# A helical minibinder on the loops of a DUF5412 protein

The surface covered by the binder was made mostly of loops, two of them rich in glycine, bordered by a few strand residues and a short helix near the C-terminus. It belonged to a bacterial DUF5412 domain-containing protein, and the binder was a 68-residue miniprotein with two helices. Every structure and outcome here was computed, and none rests on a binding measurement.

Target sequence: MIAILGLTTLFAGCDTDYSKDIVQHVTSPDGQIEAVVYETNGGATTSFGYEVDVRKAGDGSGVNVAQLYGAVRNEGAYGVNLRWAGPEALRVEYLRAKSIVRWQPTVAVYGKQVNIALDAGISDPTAPSGGMLHNLHQK

Starting binder: SYKYSYAELKRLRTELKRKIARDKRLYEEEAASADADPEILDNILEHIAENQEALQLAQEIMAEIEAQ

Co-folded model of the target and the binder:
């Protein structure tokens, strides 16, 4: 029974709206590295999640360096903001998160050591309300 | 100019209505449970509110396009 249930994990979820979508990408100042944010939606019973990857610019995949569950940029806006403080210094800015699921403070990418800081307590009053994926306020 | 075309907004409107209806049913089912979880209820409300806001904005943008 376990193997059948494992093979049919699709029915184990109460919700089929699981998704993981790119919602932000920012290239490093020297153009060599790219940081990407994915918004994850584990279904209506969960908060939105935010996964941060870093990669060689132009690559299709990279290294996961952070996972923030329920992160907000202000009281009405989900998500995180990415800012490069230097070619090898990435800042993940947010007001608060329900939890920090994963954080790699230093990672080797494309022969460089990239430093990853999680900067909590930063409110972005310009962030549009709601999730990052369906940010219809953008024009 | 807006990020989405009129056709994309129509599809999004339909999907948002479906999600809102499903999530309202999920909320009622959890709320009726003998050991309802306040965190789960709050998460469902967050999704409903997010999708209702997106639906309202999609309809506003569609109306603007129709007026052109």
């Amino acid at each position: 029974m376990i193997a059948i249930l494992g093979l049919t994990t699709l029915f184990a979820g109460c919700d089929t709206d699981y998704s993981k979508d790119i919602v932000q990408h920012v290239t490093s100042p020297d153009g060599q590295i790219e940081a990407v944010v994915y918004e994850t939606n584990g279904g209506a019973t969960t908060s939105f999640g935010y996964e941060v990857d870093v990669r060689k610019a132009g690559d299709g995949s990279g290294v996961n360096v952070a996972q923030l569950y329920g992160a907000v940029r202000n009281e009405g806006a989900y998500g995180v903001n990415l800012r490069w403080a230097g070619p090898e210094a990435l800042r993940v800015e947010y007001l608060r998160a329900k939890s920090i699921v994963r954080w790699q403070p230093t990672v080797a990418v494309y022969g460089k050591q990239v430093n990853i800081a999680l900067d909590a307590g930063i409110s972005d009053p310009t962030a549009p309300s709601g999730g990052m994926l369906h940010n219809l306020h953008q024009k | 100019s807006y990020k989405y075309s009129y056709a994309e907004l129509k599809r999004l409107r339909t999907e948002l209505k479906r999600k809102i209806a499903r999530d309202k049913r999920l909320y009622e089912e959890e709320a009726a449970s003998a050991d309802a979880d306040p965190e789960i209820l709050d998460n469902i409300l967050e999704h409903i509110a997010e999708n209702q806001e997106a639906l309202q904005l999609a309809q506003e943008i569609m109306a603007e396009i129709e007026a052109q």

Each round mutated the running best, initially the starting binder, and was judged against it.

## Round 1

E46D/H47W changed two neighbours on the binder's second helix. Glu46 had rested against target Tyr78, while His47 had hydrogen-bonded to the backbone of target Gly43 and Thr46 and packed against Ala44 and Phe48. The variant was far inferior by the score. No reliable pose emerged, perhaps because the bulky indole could not fit where the imidazole had met the loop.

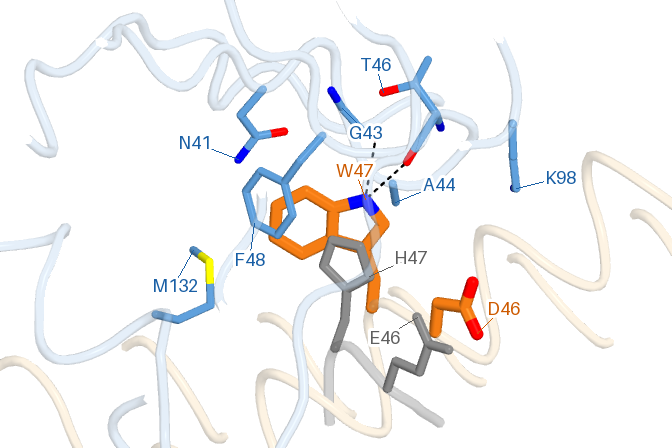
E46D/H47W near target Gly43, Thr46 and Phe48, with old side chains gray, new ones orange and target residues blue. The close-ups each come from a single predicted structure, whose polar contacts are dashed; only those that persist from model to model count as bonds in the text.

## Round 2

R22I/L57M replaced binder Arg22, salt-bridged to target Asp17, and binder Leu57, which lay against target Leu136 and His137. Binding was predicted to be weaker. Met57 kept both contacts but Ile22 made no lasting one, so the lost charge pair was the likelier cause.

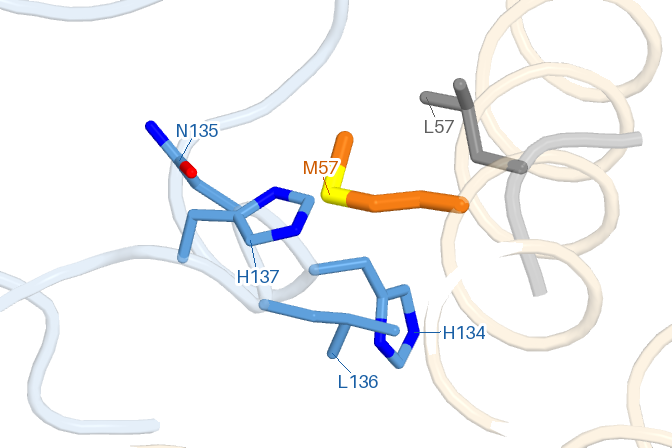
L57M beside target Leu136 and His137.

## Round 3

N43G/I44A shortened two binder side chains. Asn43 had hydrogen-bonded to target Ser47, Lys98 and the Thr45 backbone, and Ile44 had packed on target Ala44, sharing a backbone hydrogen bond with it. The pair was predicted to bind much more weakly, and no dependable complex was modelled. Glycine cannot supply the amide's bonds and may also have loosened the helix.

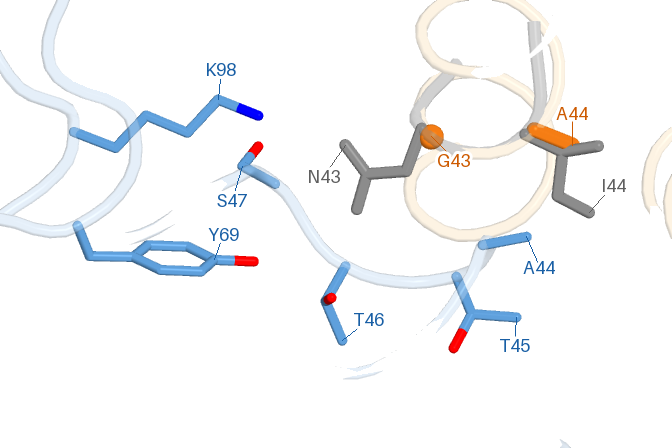
N43G/I44A overlaid on the earlier pose, near target Ala44, Thr45, Ser47 and Lys98.

## Round 4

In I40R/E53T, the binder gave up an isoleucine touching target Thr45 and a glutamate hydrogen-bonded to target Ser129. The score was essentially unchanged, and the running best stayed. Arg40 still lay on Thr45, whereas Thr53 made no steady contact, suggesting that the Ser129 bond was dispensable here.

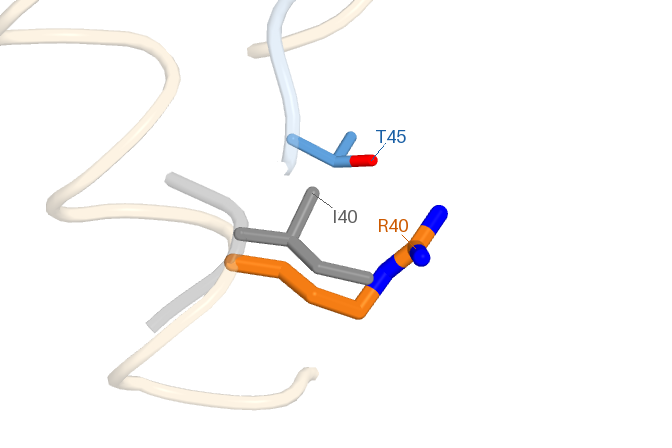
I40R next to target Thr45.

## Round 5

R18K altered a residue on the binder's first helix that had no persistent target contact. Predicted binding stayed about level, and the mutation was not kept. Lysine preserved the charge and likewise stayed clear of the target.

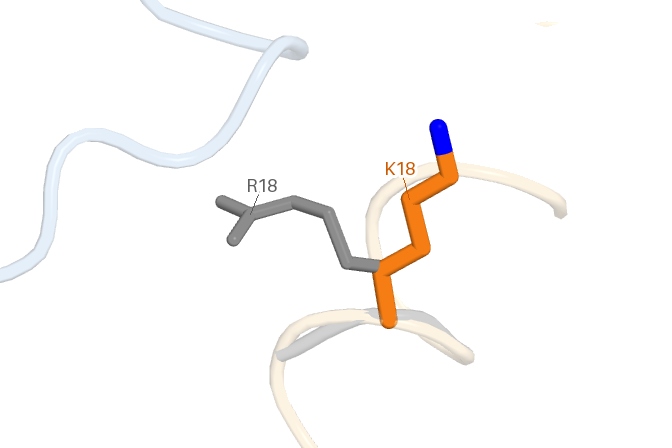
R18K, with the old binder overlaid on the new pose and no target residue close enough to draw.

## Round 6

H47Q/A58N exchanged the binder's loop-bound His47 and its Ala58, which only grazed target Leu136. By the score, the result was greatly inferior. The pose could not be placed with confidence. Glutamine can donate hydrogen bonds, so the histidine's flat ring may have mattered too, although Asn58 could share the blame.

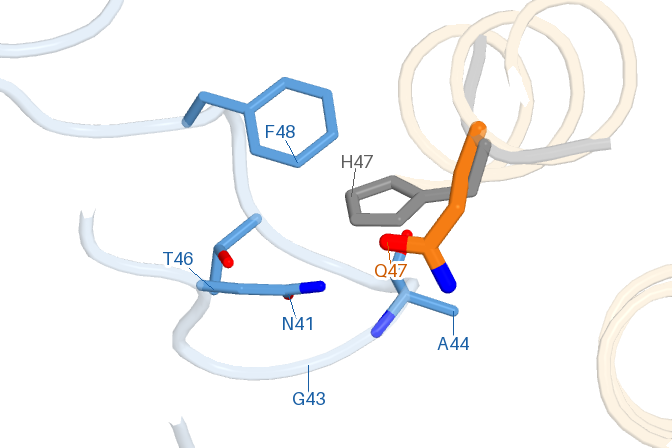
H47Q overlaid on the earlier pose, near target Gly43, Ala44, Thr46 and Phe48.

## Round 7

S1Q/H47L changed binder Ser1, which brushed target Lys139, and put a hydrocarbon side chain in place of His47 at the target's Gly43–Phe48 loop. Much weaker binding was predicted, with no trustworthy pose. Leucine could pack there but could not hydrogen-bond to the loop backbone, a plausible explanation.

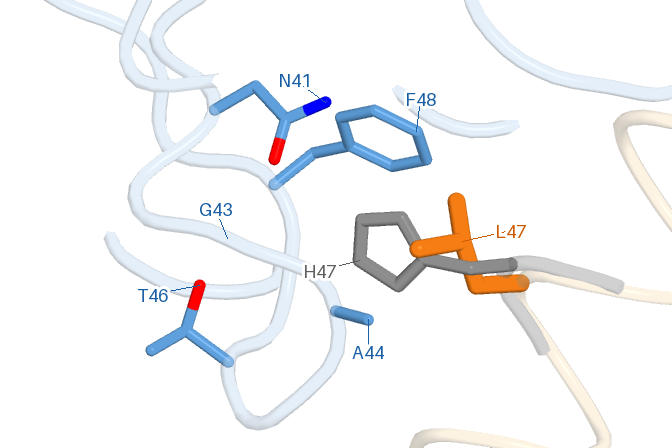
H47L overlaid on the earlier pose, near target Gly43, Thr46 and Phe48.

## Round 8

S1E/K19H concerned two marginal binder contacts, Ser1 with target Lys139 and Lys19 with target Asp17. The variant was inferior by the score. Glu1 remained at the fringe and His19 gained a hydrogen bond to the backbone of target Cys14, so the contacts did not explain the decline.

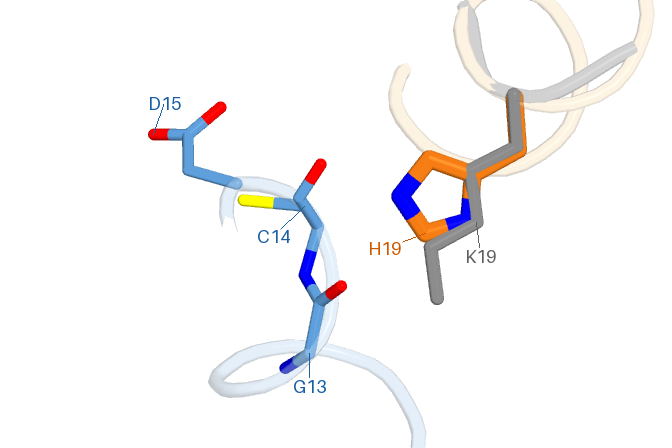
K19H near target Gly13, Cys14 and Asp15, with the old binder overlaid on the new pose.

## Round 9

E50Y/E53Q replaced two binder glutamates. Glu50 had lain against target Phe48, Gly130 and Gly131, bonding to the Gly131 backbone, and Glu53 had hydrogen-bonded to target Ser129. This design was predicted to bind far more tightly and became the running best.

The pose shifted. Tyr50 hydrogen-bonded to target Glu39 and the backbone of Gly131 and Met132, and packed among Phe48, Tyr78, Gly130 and Met132. Gln53 met target Leu133, while binder Leu16 and Ala54 reached Met132. An aromatic ring with a polar tip probably suited this mixed site better than a carboxylate near target Glu39, though the two mutations were not separated.

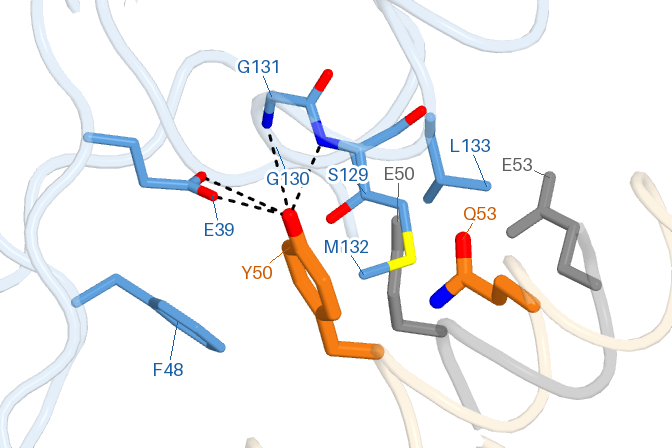
E50Y/E53Q among target Glu39, Phe48, Gly131, Met132 and Leu133.

## Round 10

K19H/Y50F changed binder Lys19, now without a steady contact, and removed the hydroxyl from Tyr50, the partner of target Glu39. The variant proved far inferior by the score. The binder moved, His19 found no partner, and Phe50 retained only target Tyr78. The hydroxyl had probably held the ring in place, though K19H may have contributed.

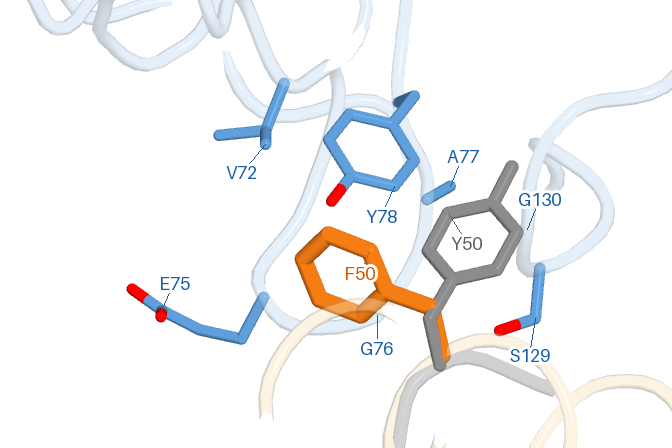
Y50F near target Tyr78, Ser129 and Gly130, with the old binder overlaid on the new pose.

## Round 11

Y50L/L57P substituted binder Tyr50, bonded to target Glu39, and binder Leu57, which touched target Leu133, Leu136 and His137. Predicted binding weakened sharply. In a shifted pose, Leu50 touched target Phe48, Tyr78 and Gly130 without hydrogen bonds, and Pro57 lost Leu133. Proline also tends to disrupt helices, so either mutation could have been responsible.

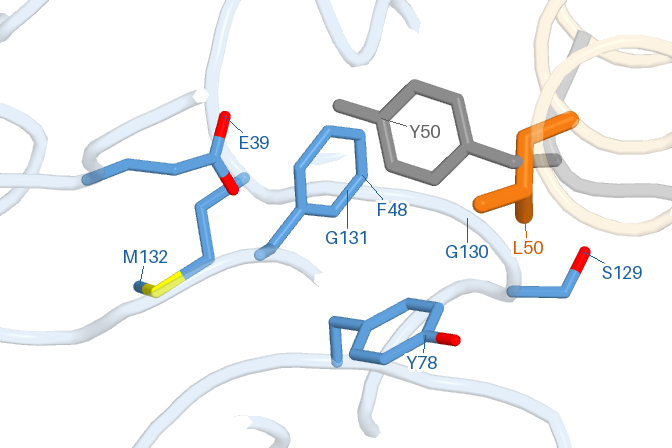
Y50L near target Glu39, Phe48, Tyr78 and Gly130.

## Round 12

S1E/H47V altered binder Ser1, at the edge of target Lys139, and His47, still bonded to the backbone of target Gly43 and Thr46. The score marked this variant as far inferior, and its pose was uncertain. Short, branched valine presumably could neither bond to the loop nor fill the ring's space.

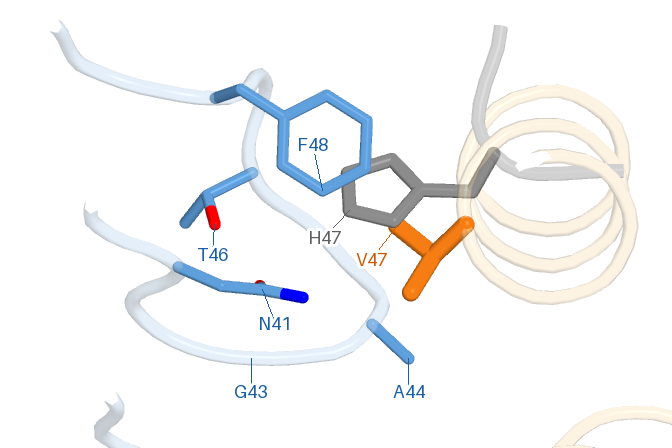
H47V beside target Gly43, Ala44, Thr46 and Phe48.

## Round 13

N43W/E46W put tryptophans at two polar binder positions. Both old residues had bonded to target Ser47 and Lys98, Glu46 reaching the lysine through a salt bridge. The variant was predicted to bind much more weakly. No convincing pose was found; two large rings probably crowded the site while dismantling its polar network.

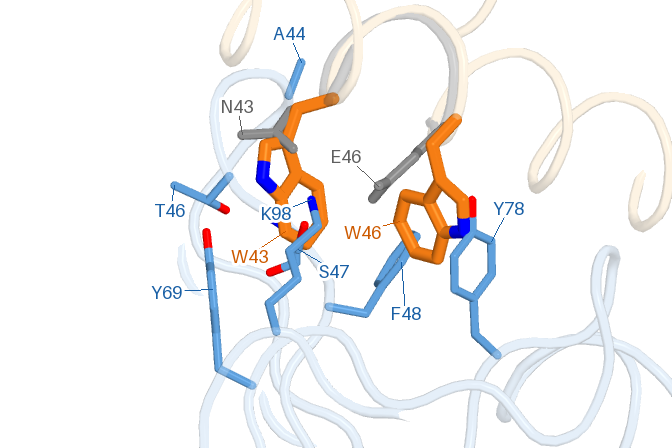
N43W/E46W overlaid on the earlier pose, near target Ser47, Tyr69, Tyr78 and Lys98.

## Round 14

E8Q/E46N neutralized binder Glu8, which touched target Ile2, and binder Glu46, which engaged target Ser47, Tyr78 and Lys98. The outcome was inferior by the score. Gln8 lost its contact, and Asn46 bonded to Tyr78 but left Ser47 and Lys98. The binder's own Glu39 paired with Lys98 instead, apparently without making up the loss.

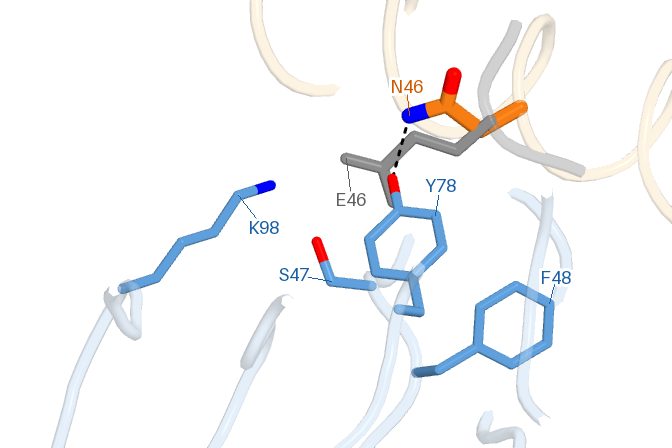
E46N near target Ser47, Tyr78 and Lys98.

## Round 15

E28D shortened an acidic side chain on the binder's first helix that made no regular target contact. The score hardly moved, and the running best was retained. Asp28 also stayed off the interface, which likely explained the indifference.

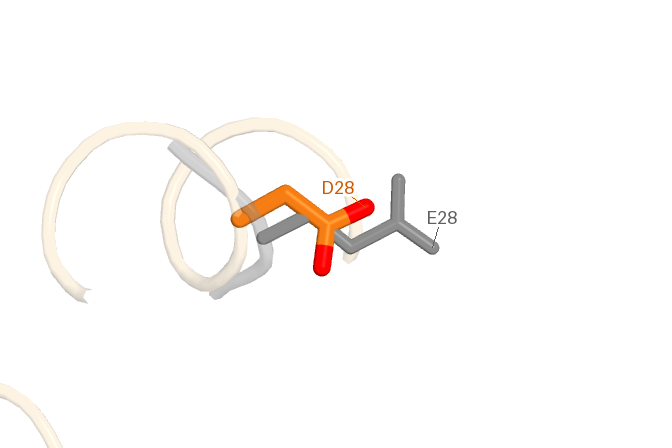
E28D, with no target residue close enough to draw.

## Round 16

A49D placed a carboxylate on the binder's second helix, where alanine had made no steady target contact. Tighter binding was predicted, and the mutation joined the running best. Asp49 hydrogen-bonded to target Tyr78, whose hydroxyl is a natural donor for a carboxylate. Nearby, binder Gln53 gained a bond to the backbone of target Gly130, while binder Leu16 left target Met132. The new polar bonds probably outweighed the packing that was lost.

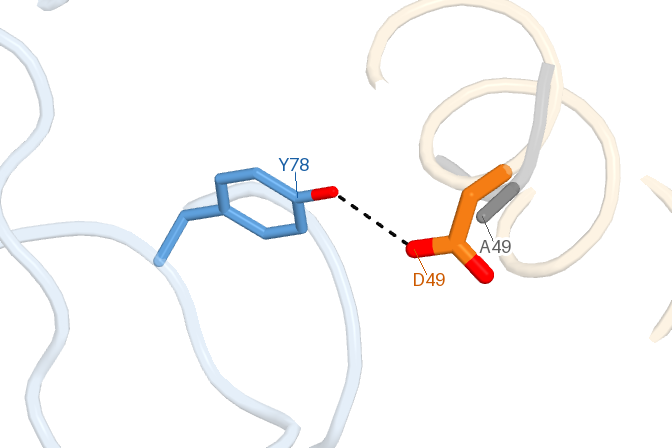
A49D beside target Tyr78.

## Round 17

N43Q/Q53E lengthened binder Asn43, bonded to target Thr45, Ser47 and Lys98, and restored the charge at position 53, where glutamine had bonded to the target's Gly130 backbone. This variant was predicted to bind more weakly. Gln43 kept Thr45 and Ser47 but traded Lys98 for target Tyr69, and Glu53 bonded to Ser129 instead of Gly130. Either exchange might have been the costly one.

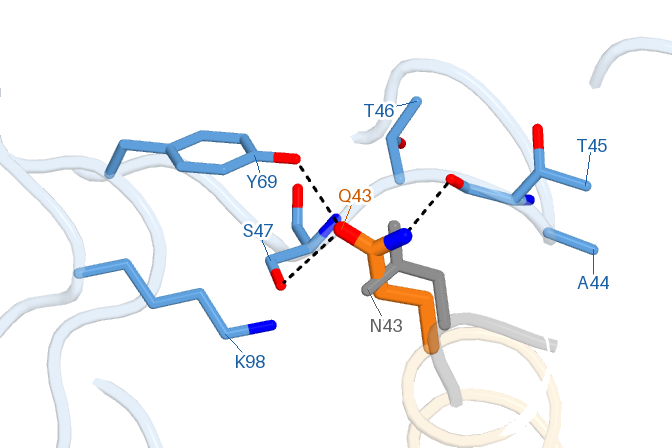
N43Q among target Thr45, Ser47, Tyr69 and Lys98.

## Round 18

Y50L alone replaced the binder tyrosine that bonded to target Glu39 and packed against Phe48, Tyr78, Gly131 and His134. It was far inferior by the score. Leu50 touched Phe48, Tyr78 and Gly130 but lost Glu39 and His134, and binder Glu46 and Gln53 shed contacts too. With no accompanying mutation, this round showed that leucine was a poor substitute, probably for lack of both reach and a hydroxyl.

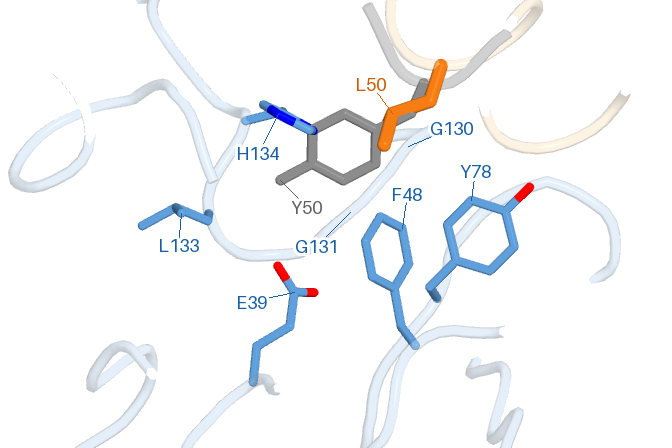
Y50L near target Glu39, Phe48, Tyr78 and His134.

## Round 19

E46R reversed the charge of the binder residue that bonded to target Ser47 and formed a salt bridge with Lys98. Weaker binding was predicted. Arg46 stayed on target Tyr78 and reached the Gly70 backbone, but brought a positive charge close to Lys98. Although binder Glu39 again paired with that lysine, repulsion and the lost bonds likely dominated.

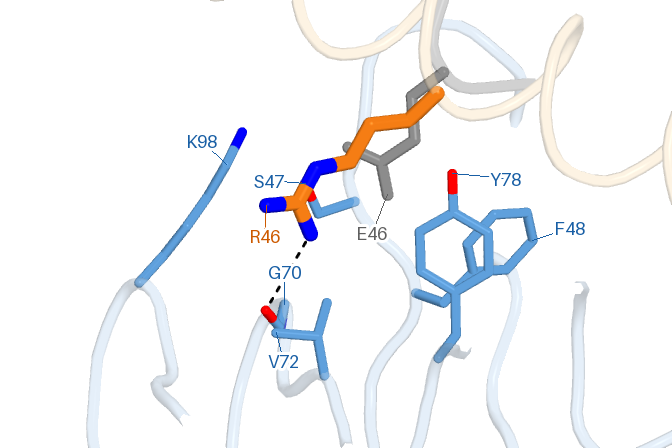
E46R near target Ser47, Gly70, Tyr78 and Lys98.

## What the target wants from a binder

The best design overall came from round 16 and carried A49D/E50Y/E53Q. It was predicted to bind far more tightly than the starting binder, with a confidently modelled interface.

Final binder: SYKYSYAELKRLRTELKRKIARDKRLYEEEAASADADPEILDNILEHIDYNQQALQLAQEIMAEIEAQ

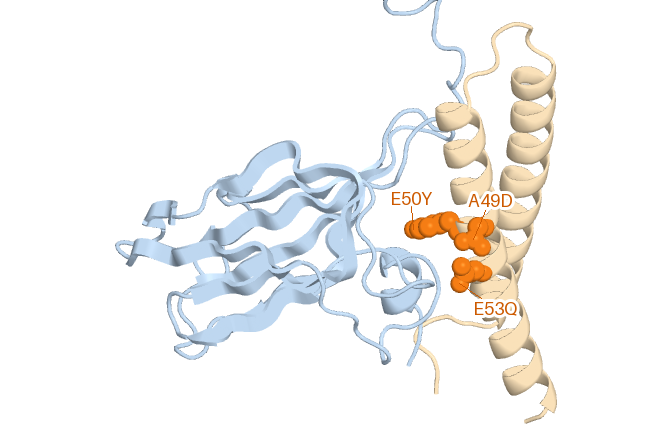
The final complex, with the target pale blue, the binder pale orange and side chains that differ from the start as orange spheres.

The predictions favored a largely polar helix face fitted to the target's loops. Binder position 50 was best served by tyrosine, packing near target Phe48 and Tyr78 while bonding to target Glu39. Position 47 favored histidine against the backbone of target Gly43 and Thr46. Every variant replacing it lost a reliable pose, although each carried a second mutation.

Around target Ser47 and Lys98, the models preferred a compact amide at binder position 43 and glutamate at 46. Aspartate at 49 added a bond to target Tyr78, and neutral glutamine at 53 fitted beside target Gly130, though its effect was never isolated. Binder Ile40 and Ile44 supplied packing on target Thr45 and Ala44, while conservative changes at the non-contacting positions 18 and 28 made little difference.

The predictions argued against a positive charge at position 46, tryptophans in the polar cluster at 43, 46 and 47, and purely hydrophobic replacements for His47 or Tyr50.